Side-chain swaps in a nanobody directed at an acyl carrier protein

A leucine stands out from one helix of the target, an acyl carrier protein from Streptomycetaceae, and the starting nanobody gathers hydrophobic side chains around it. Nearby, nonpolar surface is interspersed with acidic residues and arginines. All structures and effects on binding described here come from computation, not from experiment.

Target sequence: MSATRSGVELSPERKAQVKEIVCEVLEVDPAEVLDSTLFIEELDADSLRTIEMLAGLERTLGIDLAEAPIEGMVNLDGVYAVVAESEAK

Starting nanobody: QVQLQESGGGLVQAGGSLRLSCAGSGRTEDIFLNAWFRQAPGKEREFVSSINVGSGRAVYRDSVKGRFTIARDNAANAVYLQMNSLKPEDTAVYYCAAFDGETFSRYWGQGTQVTVSS

Predicted starting complex, target first:
Amino acid sequence: MSATRSGVELSPERKAQVKEIVCEVLEVDPAEVLDSTLFIEELDADSLRTIEMLAGLERTLGIDLAEAPIEGMVNLDGVYAVVAESEAK
Amino acid sequence: QVQLQESGGGLVQAGGSLRLSCAGSGRTEDIFLNAWFRQAPGKEREFVSSINVGSGRAVYRDSVKGRFTIARDNAANAVYLQMNSLKPEDTAVYYCAAFDGETFSRYWGQGTQVTVSS
């Protein structure tokens, strides 16, 4: 049973929206951030930034992330996966 | 343009309780997340708790789970931190914070001292 394996990945346009929100929360230049860039280790994000990202994504995208597995939200790839899983439901 | 004012700090014996309050004023309509942080002398400021204004979902640092409760009064635009079973290691200046969902700015209060004696 693998509901998250619908085979659907966020569109490039949706990824761009997510990246914009995340970079605004982190106060970093999107041009300096790769999908694999670690938020804490490479961008000096503090421990609350993940919670702020979730709240910002919920507010801006109108989605519910209450059950998001925040441990995996260490970079944009992890955030994309969380948003994609939420939207598949 | 958000002003936060903490109150409720003080000196308490270990095992005691305190309730911190944080009154918000100014342009607060876009505040989507409130939080409490604390900072002990010589230590980095650390997260204590947060509450999502829309959903009411609360998050706590592990060391305070079961002892501290965050709450928000939307009508009063106020945030509270009920601190029970206090320990000497909870001694710190406690800061409230607010996060604007339109600008993604953080706002901080001035801090209130909590001192827990053994």
């Amino acid at each position: 049973m693998s509901a998250t394996r619908s085979g659907v990945e966020l569109s490039p346009e949706r990824k761009a929206q997510v990246k914009e929100i995340v970079c605004e929360v982190l106060e970093v230049d999107p041009a300096e951030v790769l999908d694999s860039t670690l938020f804490i280790e490479e961008l000096d994000a503090d421990s609350l930034r993940t919670i702020e990202m979730l709240a910002g994504l919920e507010r801006t995208l109108g989605i519910d992330l209450a059950e998001a597995p925040i441990e995996g939200m260490v970079n944009l790839d992890g955030v994309y996966a969380v948003v994609a899983e939420s939207e598949a439901k | 343009q958000v002003q936060l004012q903490e109150s409720g700090g003080g000196l308490v014996q270990a095992g005691g309780s305190l309730r911190l309050s944080c009154a918000g004023s100014g342009r607060t309509e876009d505040i989507f997340l409130n939080a409490w942080f604390r900072q002990a002398p010589g230590k980095e400021r650390e997260f204590v708790s947060s509450i999502n204004v829309g959903s009411g979902r609360a998050v706590y640092r592990d060391s305070v789970k079961g002892r501290f409760t965050i709450a928000r009064d939307n009508a009063a635009n106020a945030v509270y931190l009920q601190m029970n079973s206090l320990k000497p290691e909870d001694t710190a200046v406690y800061y409230c914070a607010a996060f604007d969902g339109e600008t993604f700015s953080r706002y901080w209060g001035q801090g209130t001292q909590v001192t827990v004696s053994s």

Residues are numbered sequentially along each chain, not by an antibody convention. Every swap is in the nanobody, whose binding loops are CDR1, CDR2 and CDR3. Each candidate is made from the running best, initially the starting design, and its swaps are kept only if it outperforms that design.

1. The first candidate combines A35L in CDR1 with F104A in CDR3. Ala35 lies against the target's Leu48, and Phe104 against its Glu24 and Val25. Predicted binding is greatly reduced, and no reliable bound arrangement emerges. Crowding at position 35 or loss of the ring at 104 could be responsible, but the pair does not separate them.

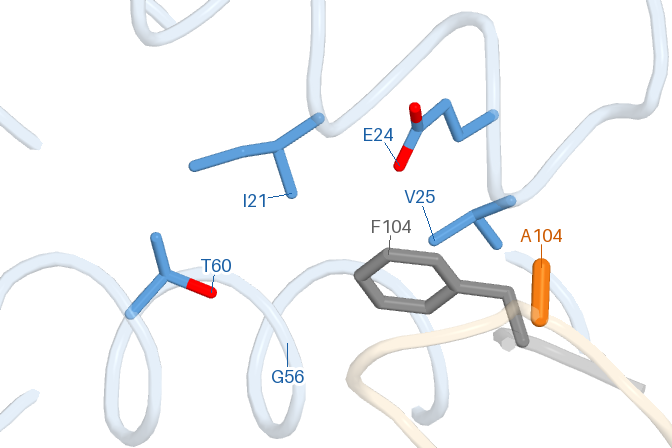
F104A, overlaid on the earlier pose near Ile21, Glu24, Val25, Gly56 and Thr60, with the old side chain gray, the new one orange and these target residues blue. Here and below, any dashes link polar atoms that lie close in one sampled model; only those that persist from model to model count as bonds in the text.

2. F104Q, on its own, replaces the ring that rests on the target's Glu24 and Val25 with a polar amide. The swap is predicted to be very harmful. The nanobody cannot be placed with confidence, plausibly because glutamine is a poor cover for the nonpolar surface around Val25.

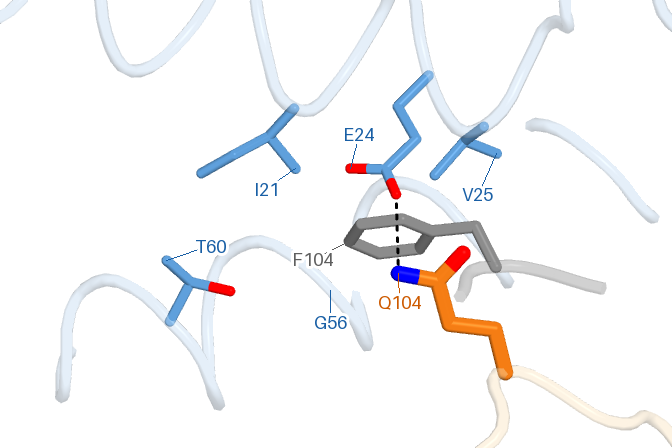
F104Q beside target residues Ile21, Glu24, Val25, Gly56 and Thr60.

3. F99Y and F104Y each add a hydroxyl to a CDR3 ring. Phe99 contacts the target's Leu48 and Glu52, while Phe104 meets its Glu24 and Val25. This candidate underperforms badly in silico and has no dependable pose. One or both sites may lack the room, or the hydrogen-bonding partner, that a buried hydroxyl requires.

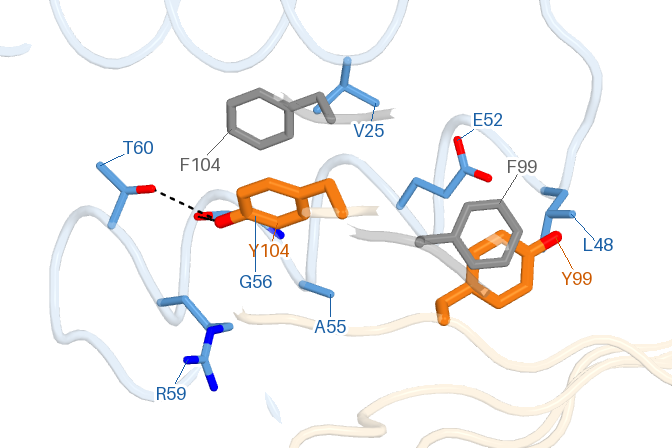
F99Y and F104Y among target residues Val25, Leu48, Glu52, Ala55, Gly56, Arg59 and Thr60.

4. D30S and R106P remove charges from CDR1 and CDR3. Asp30 forms a salt bridge with the target's Arg59, and Arg106 pairs with its Asp46 and Glu52 while lying near its like-charged Arg49. The result is a far poorer predicted binder, with an uncertain position on the target. Lost ion pairs are a likely cause, although proline could also distort the loop.

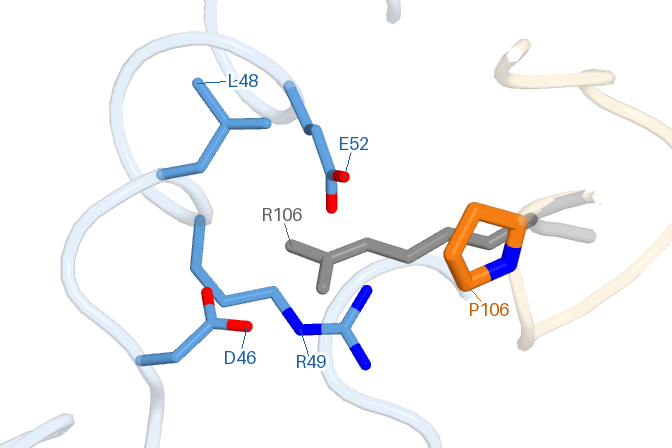
R106P, overlaid on the earlier pose, with target residues Asp46, Leu48, Arg49 and Glu52.

5. In CDR1, F32H puts a smaller, more polar ring where Phe32 leans on the target's Ala55 and Arg59. Predicted binding is reduced. No trustworthy contacts can be assigned to the histidine, but it may be a poorer match for the alanine methyl group and the hydrocarbon stem of the arginine.

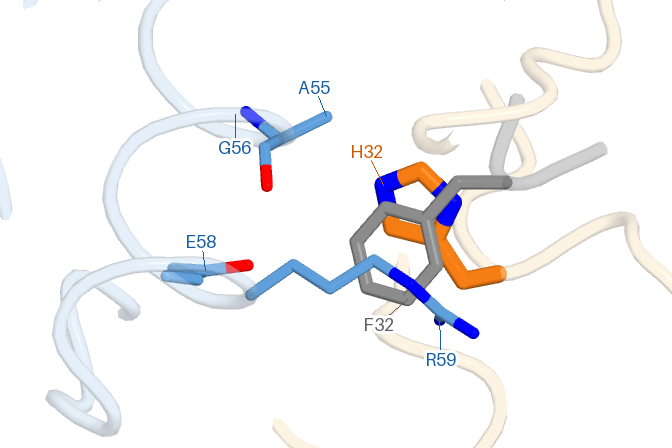
F32H next to target residues Ala55, Gly56, Glu58 and Arg59.

6. L33D introduces a carboxylate at the adjacent CDR1 position, where leucine sits against the target's Ile51 and Glu52. It is predicted to be severely harmful, leaving no well-defined complex. Aspartate would give up hydrophobic contact with Ile51 and bring negative charge toward Glu52, and both effects probably count against it.

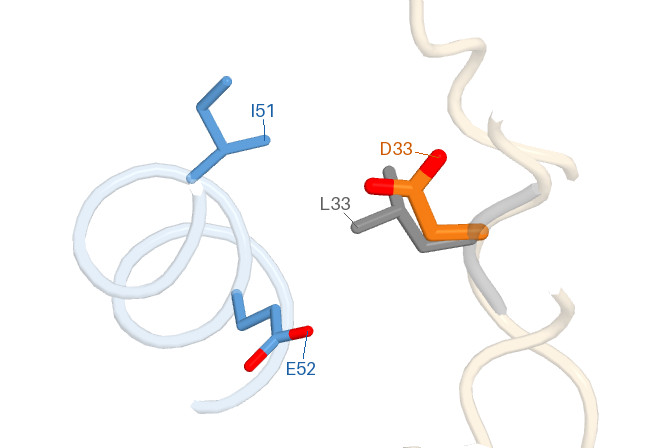
L33D, overlaid on the earlier pose, with target residues Ile51 and Glu52.

7. F99G deletes the CDR3 side chain that touches the target's Leu48 and Glu52. The candidate underperforms in silico, and its binding geometry is unresolved. Glycine presumably leaves a gap at the interface and may also make the loop more flexible.

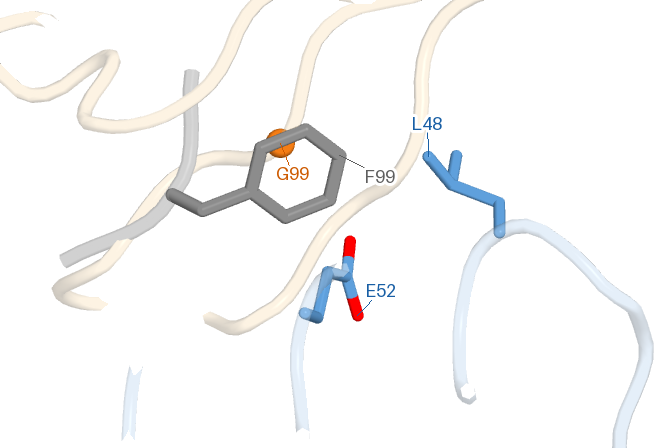
F99G facing target residues Leu48 and Glu52.

8. S50E and R57S both fall in CDR2. Ser50 only grazes the target's Leu48 and Ile51, whereas Arg57 rests against its Ala66. Predicted binding is sharply reduced, with no convincing pose. A glutamate beside those hydrophobic residues could be costly to bury, though losing the arginine contact may matter too.

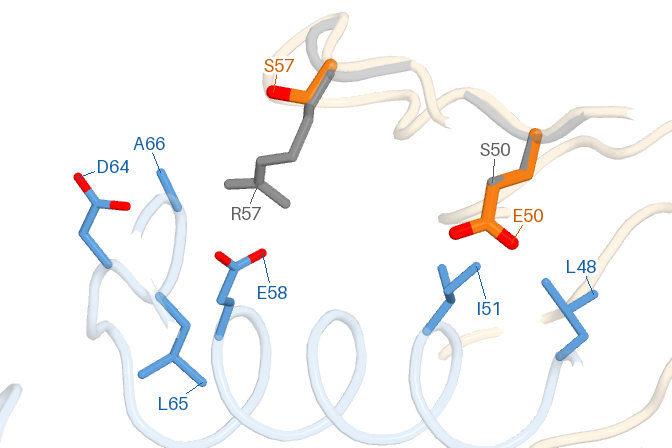
S50E and R57S, overlaid on the earlier pose, with target residues Leu48, Ile51, Glu58, Asp64, Leu65 and Ala66.

9. R57S and F99Y now appear together, altering the arginine on the target's Ala66 and the ring on its Leu48 and Glu52. The combination is a much poorer predicted binder and cannot be reliably positioned, so the starting design remains the running best. Although both swaps have appeared before, neither has been tested alone, and the loss cannot be assigned to one.

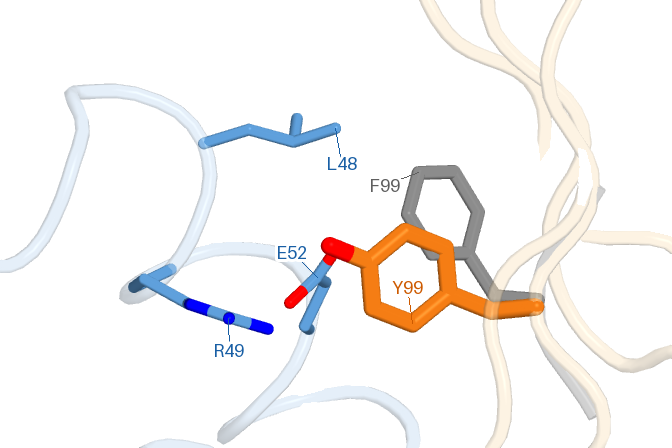
F99Y, overlaid on the earlier pose, with target residues Leu48, Arg49 and Glu52.

10. D30W and F32E reverse the order of an acid and an aromatic residue in CDR1. Beforehand, Asp30 is paired with the target's Arg59, and Phe32 covers its Ala55 and Arg59. Predicted binding is greatly improved, and this candidate becomes the running best. Trp30 now lies against Arg59, while Glu32 supplies a salt bridge to it. Elsewhere, the nanobody's Phe37 gains contact with target Asp46 and its Phe104 with target Gly56, while its Phe47 loses target Ile51. A broad ring on the arginine with a countercharge nearby is a plausible benefit, but the credit belongs to the pair.

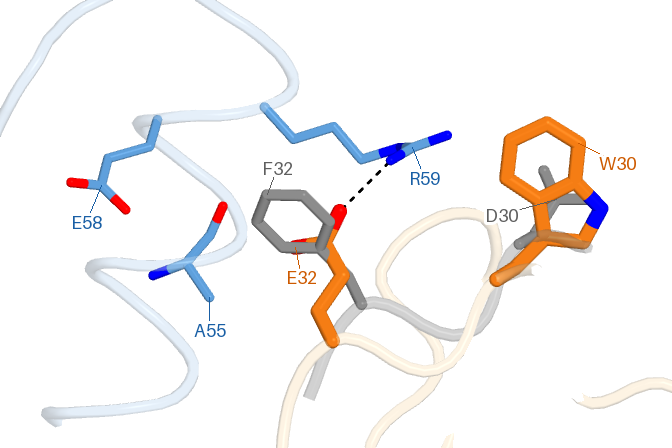
D30W and F32E beside target residues Ala55, Glu58 and Arg59.

11. E102K reverses the charge of a CDR3 glutamate that both touches the target's Arg59 and forms a salt bridge with it. Predicted binding is essentially unchanged, and the swap is not kept. Lys102 makes only glancing contact with Arg59. The lost ion pair appears dispensable, perhaps because the nanobody's Trp30 and Glu32 already engage that arginine.

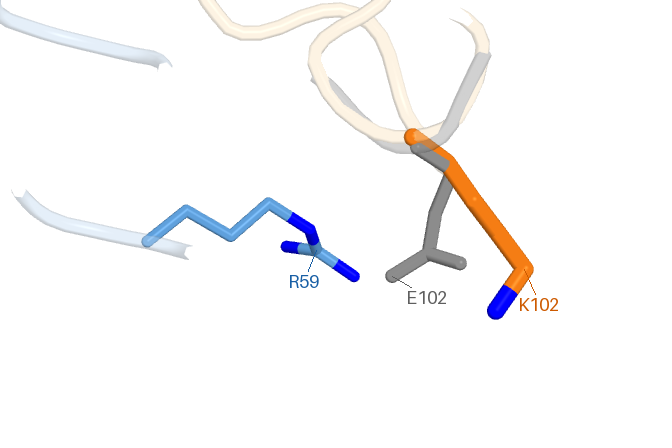
E102K alongside the target's Arg59.

12. T103Y and R106N alter CDR3. Thr103 just brushes the target's Glu24, while Arg106 bridges to its Asp46 and Glu52, touches its Leu48 and remains near its Arg49. The candidate underperforms by a wide margin in silico, with no secure placement. Short, neutral asparagine cannot reproduce the salt bridges, which may explain the loss, although the bulky tyrosine could contribute.

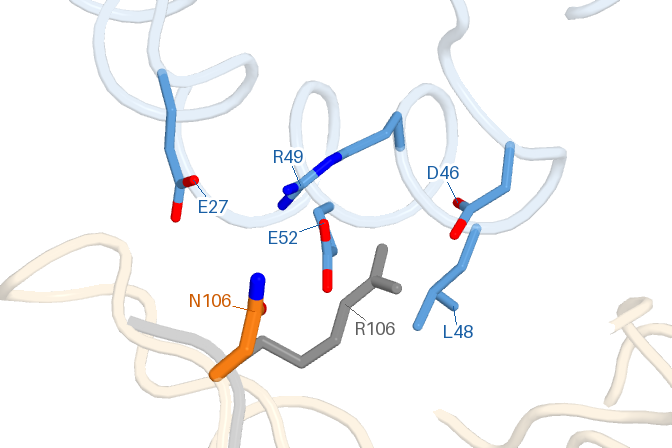
R106N, overlaid on the earlier pose, with target residues Glu27, Asp46, Leu48, Arg49 and Glu52.

13. W30Q removes the ring from the target's Arg59, and R106W replaces the arginine that pairs with its Asp46 and Glu52 and touches its Leu48. Together they are predicted to be highly harmful, and the new contacts cannot be established. Every candidate lacking Arg106 has fared badly, which suggests that its charge matters, but each also carries another swap.

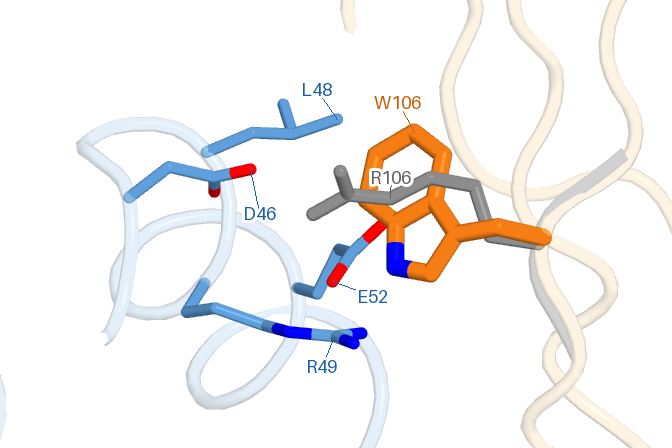
R106W, overlaid on the earlier pose, with target residues Asp46, Leu48, Arg49 and Glu52.

14. E32F restores the original phenylalanine in CDR1, and E102P places a proline in CDR3. Both outgoing glutamates form salt bridges with the target's Arg59. Predicted binding is strongly reduced, and no credible complex results. Removing both acids may leave the arginine without a countercharge, or proline may bend CDR3 unfavorably; the effect of the phenylalanine itself is not isolated.

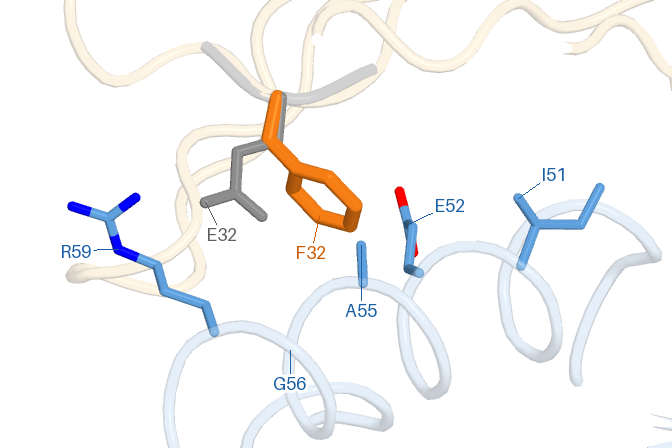
E32F, overlaid on the earlier pose, with target residues Ile51, Glu52, Ala55, Gly56 and Arg59.

15. E32L exchanges the CDR1 glutamate paired with the target's Arg59 for a branched hydrocarbon. The swap is predicted to be helpful and joins Trp30 in the running best. Leu32 settles against the target's Ala55 and Arg59, and the nanobody's Phe99 gains contact with target Val25. A compact nonpolar contact seems to be worth more here than the salt bridge, possibly because a charged group pays a price for shedding water.

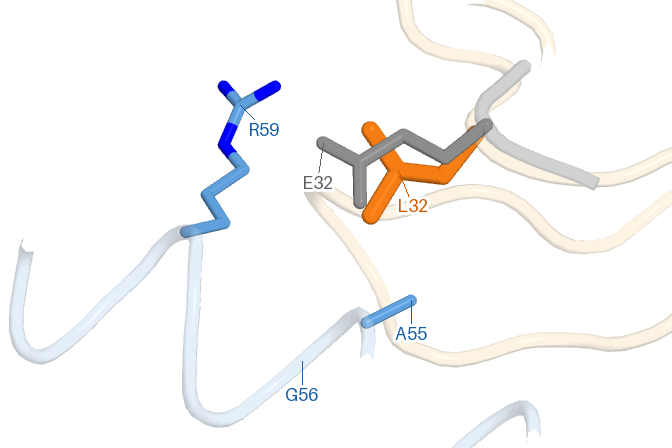
E32L with target residues Ala55, Gly56 and Arg59.

16. L33T and F99D make two hydrophobic positions polar. At this stage Leu33 contacts the target's Ile51, Glu52 and Ala55, and Phe99 its Val25 and Glu52. A far poorer predicted binder results, and it adopts a different pose. Thr33 has no consistent partner, while Asp99 lies against the target's Leu34, near the like charge of its Glu42. The shift suggests that the original arrangement depends on one or both nonpolar side chains.

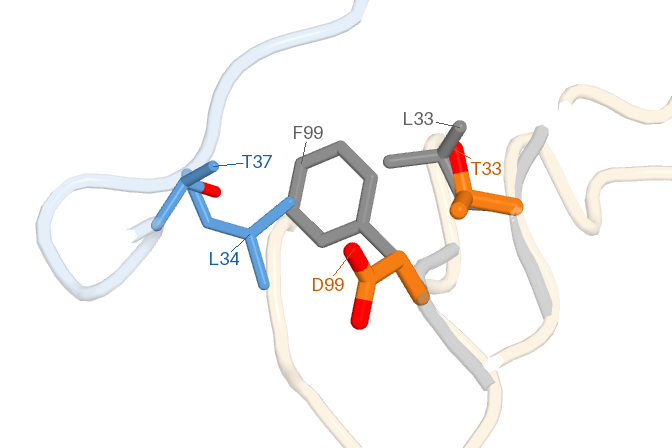
L33T and F99D, with the old nanobody overlaid on the new pose, near target residues Leu34 and Thr37.

17. F104L substitutes a smaller aliphatic side chain for the CDR3 ring, which now touches the target's Ile21, Glu24, Val25 and Gly56. This candidate outperforms the running best in silico and takes its place. Leu104 retains Ile21, Glu24 and Val25 but no longer reaches Gly56. The contacts alone do not explain the gain; leucine may fit more comfortably while preserving nonpolar cover that glutamine lacks.

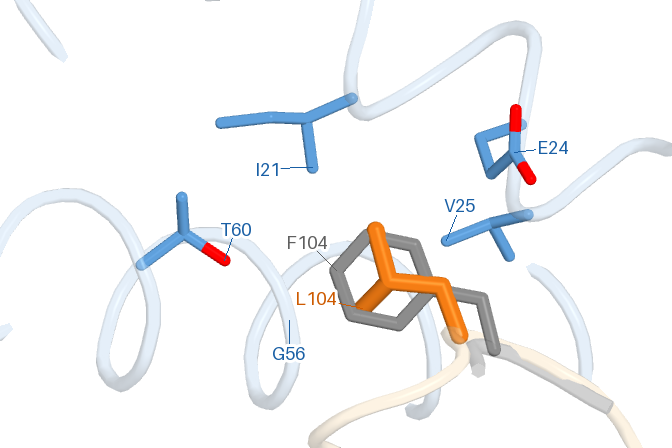
F104L among target residues Ile21, Glu24, Val25, Gly56 and Thr60.

18. L32W enlarges the CDR1 side chain that rests on the target's Ala55 and Arg59. Predicted binding is heavily reduced, so leucine stays. Without a reliable pose the cause is uncertain, but an indole may be too large for this position, especially with the nanobody's Trp30 already against the same arginine.

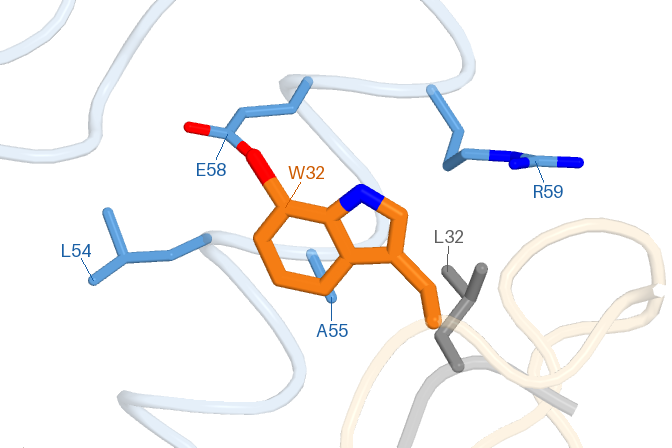
L32W beside target residues Leu54, Ala55, Glu58 and Arg59.

The best design overall is candidate 17, a far better predicted binder than the starting nanobody, with a confidently modelled interface. It differs from the start by D30W, F32L (reached by way of glutamate) and F104L.

Final nanobody: QVQLQESGGGLVQAGGSLRLSCAGSGRTEWILLNAWFRQAPGKEREFVSSINVGSGRAVYRDSVKGRFTIARDNAANAVYLQMNSLKPEDTAVYYCAAFDGETLSRYWGQGTQVTVSS

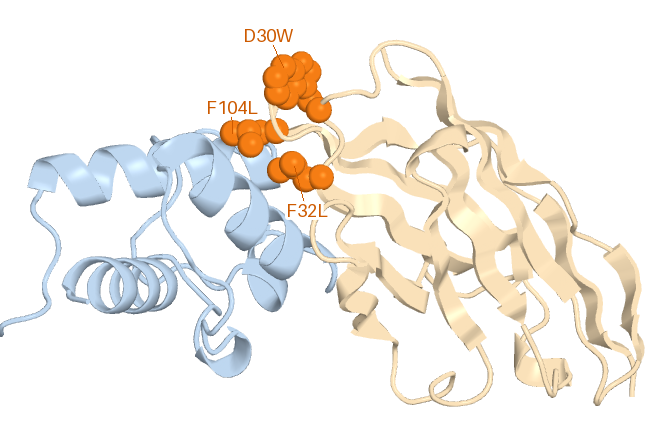
The whole final complex, with the target pale blue, the nanobody pale orange and the side chains that differ from the start as orange spheres.

Against this target, the predictions favor a largely hydrophobic binding face with carefully sized side chains. Around the target's Ala55 and Arg59, they favor leucine at nanobody position 32 alongside tryptophan at 30, although the tryptophan's contribution is never isolated. Leu33 provides nonpolar cover for the target's Ile51, Glu52 and Ala55, and Phe99 lies across its Val25 and Glu52. On the patch formed by the target's Ile21, Glu24 and Val25, position 104 is best served, among the residues tried, by leucine.

The target's Leu48 is cradled by the nanobody's Ala35 and framework residues Phe37 and Phe47, while the nanobody's Val59 meets target Ile51; of these four positions, only 35 is ever varied. Arginine at 106 appears to be the charge most worth keeping, since it pairs with the target's Asp46 and Glu52, though the evidence comes from double swaps. By contrast, a salt bridge to the target's Arg59 from either 32 or 102 can be given up singly without predicted cost.

The predictions disfavor histidine or tryptophan at nanobody position 32, aspartate at 33, glycine at 99 and glutamine at 104. With less certainty, because these swaps come in pairs, they also argue against tyrosine at 99 or 104, added bulk or charge beside the target's Leu48, and proline at 102 or 106.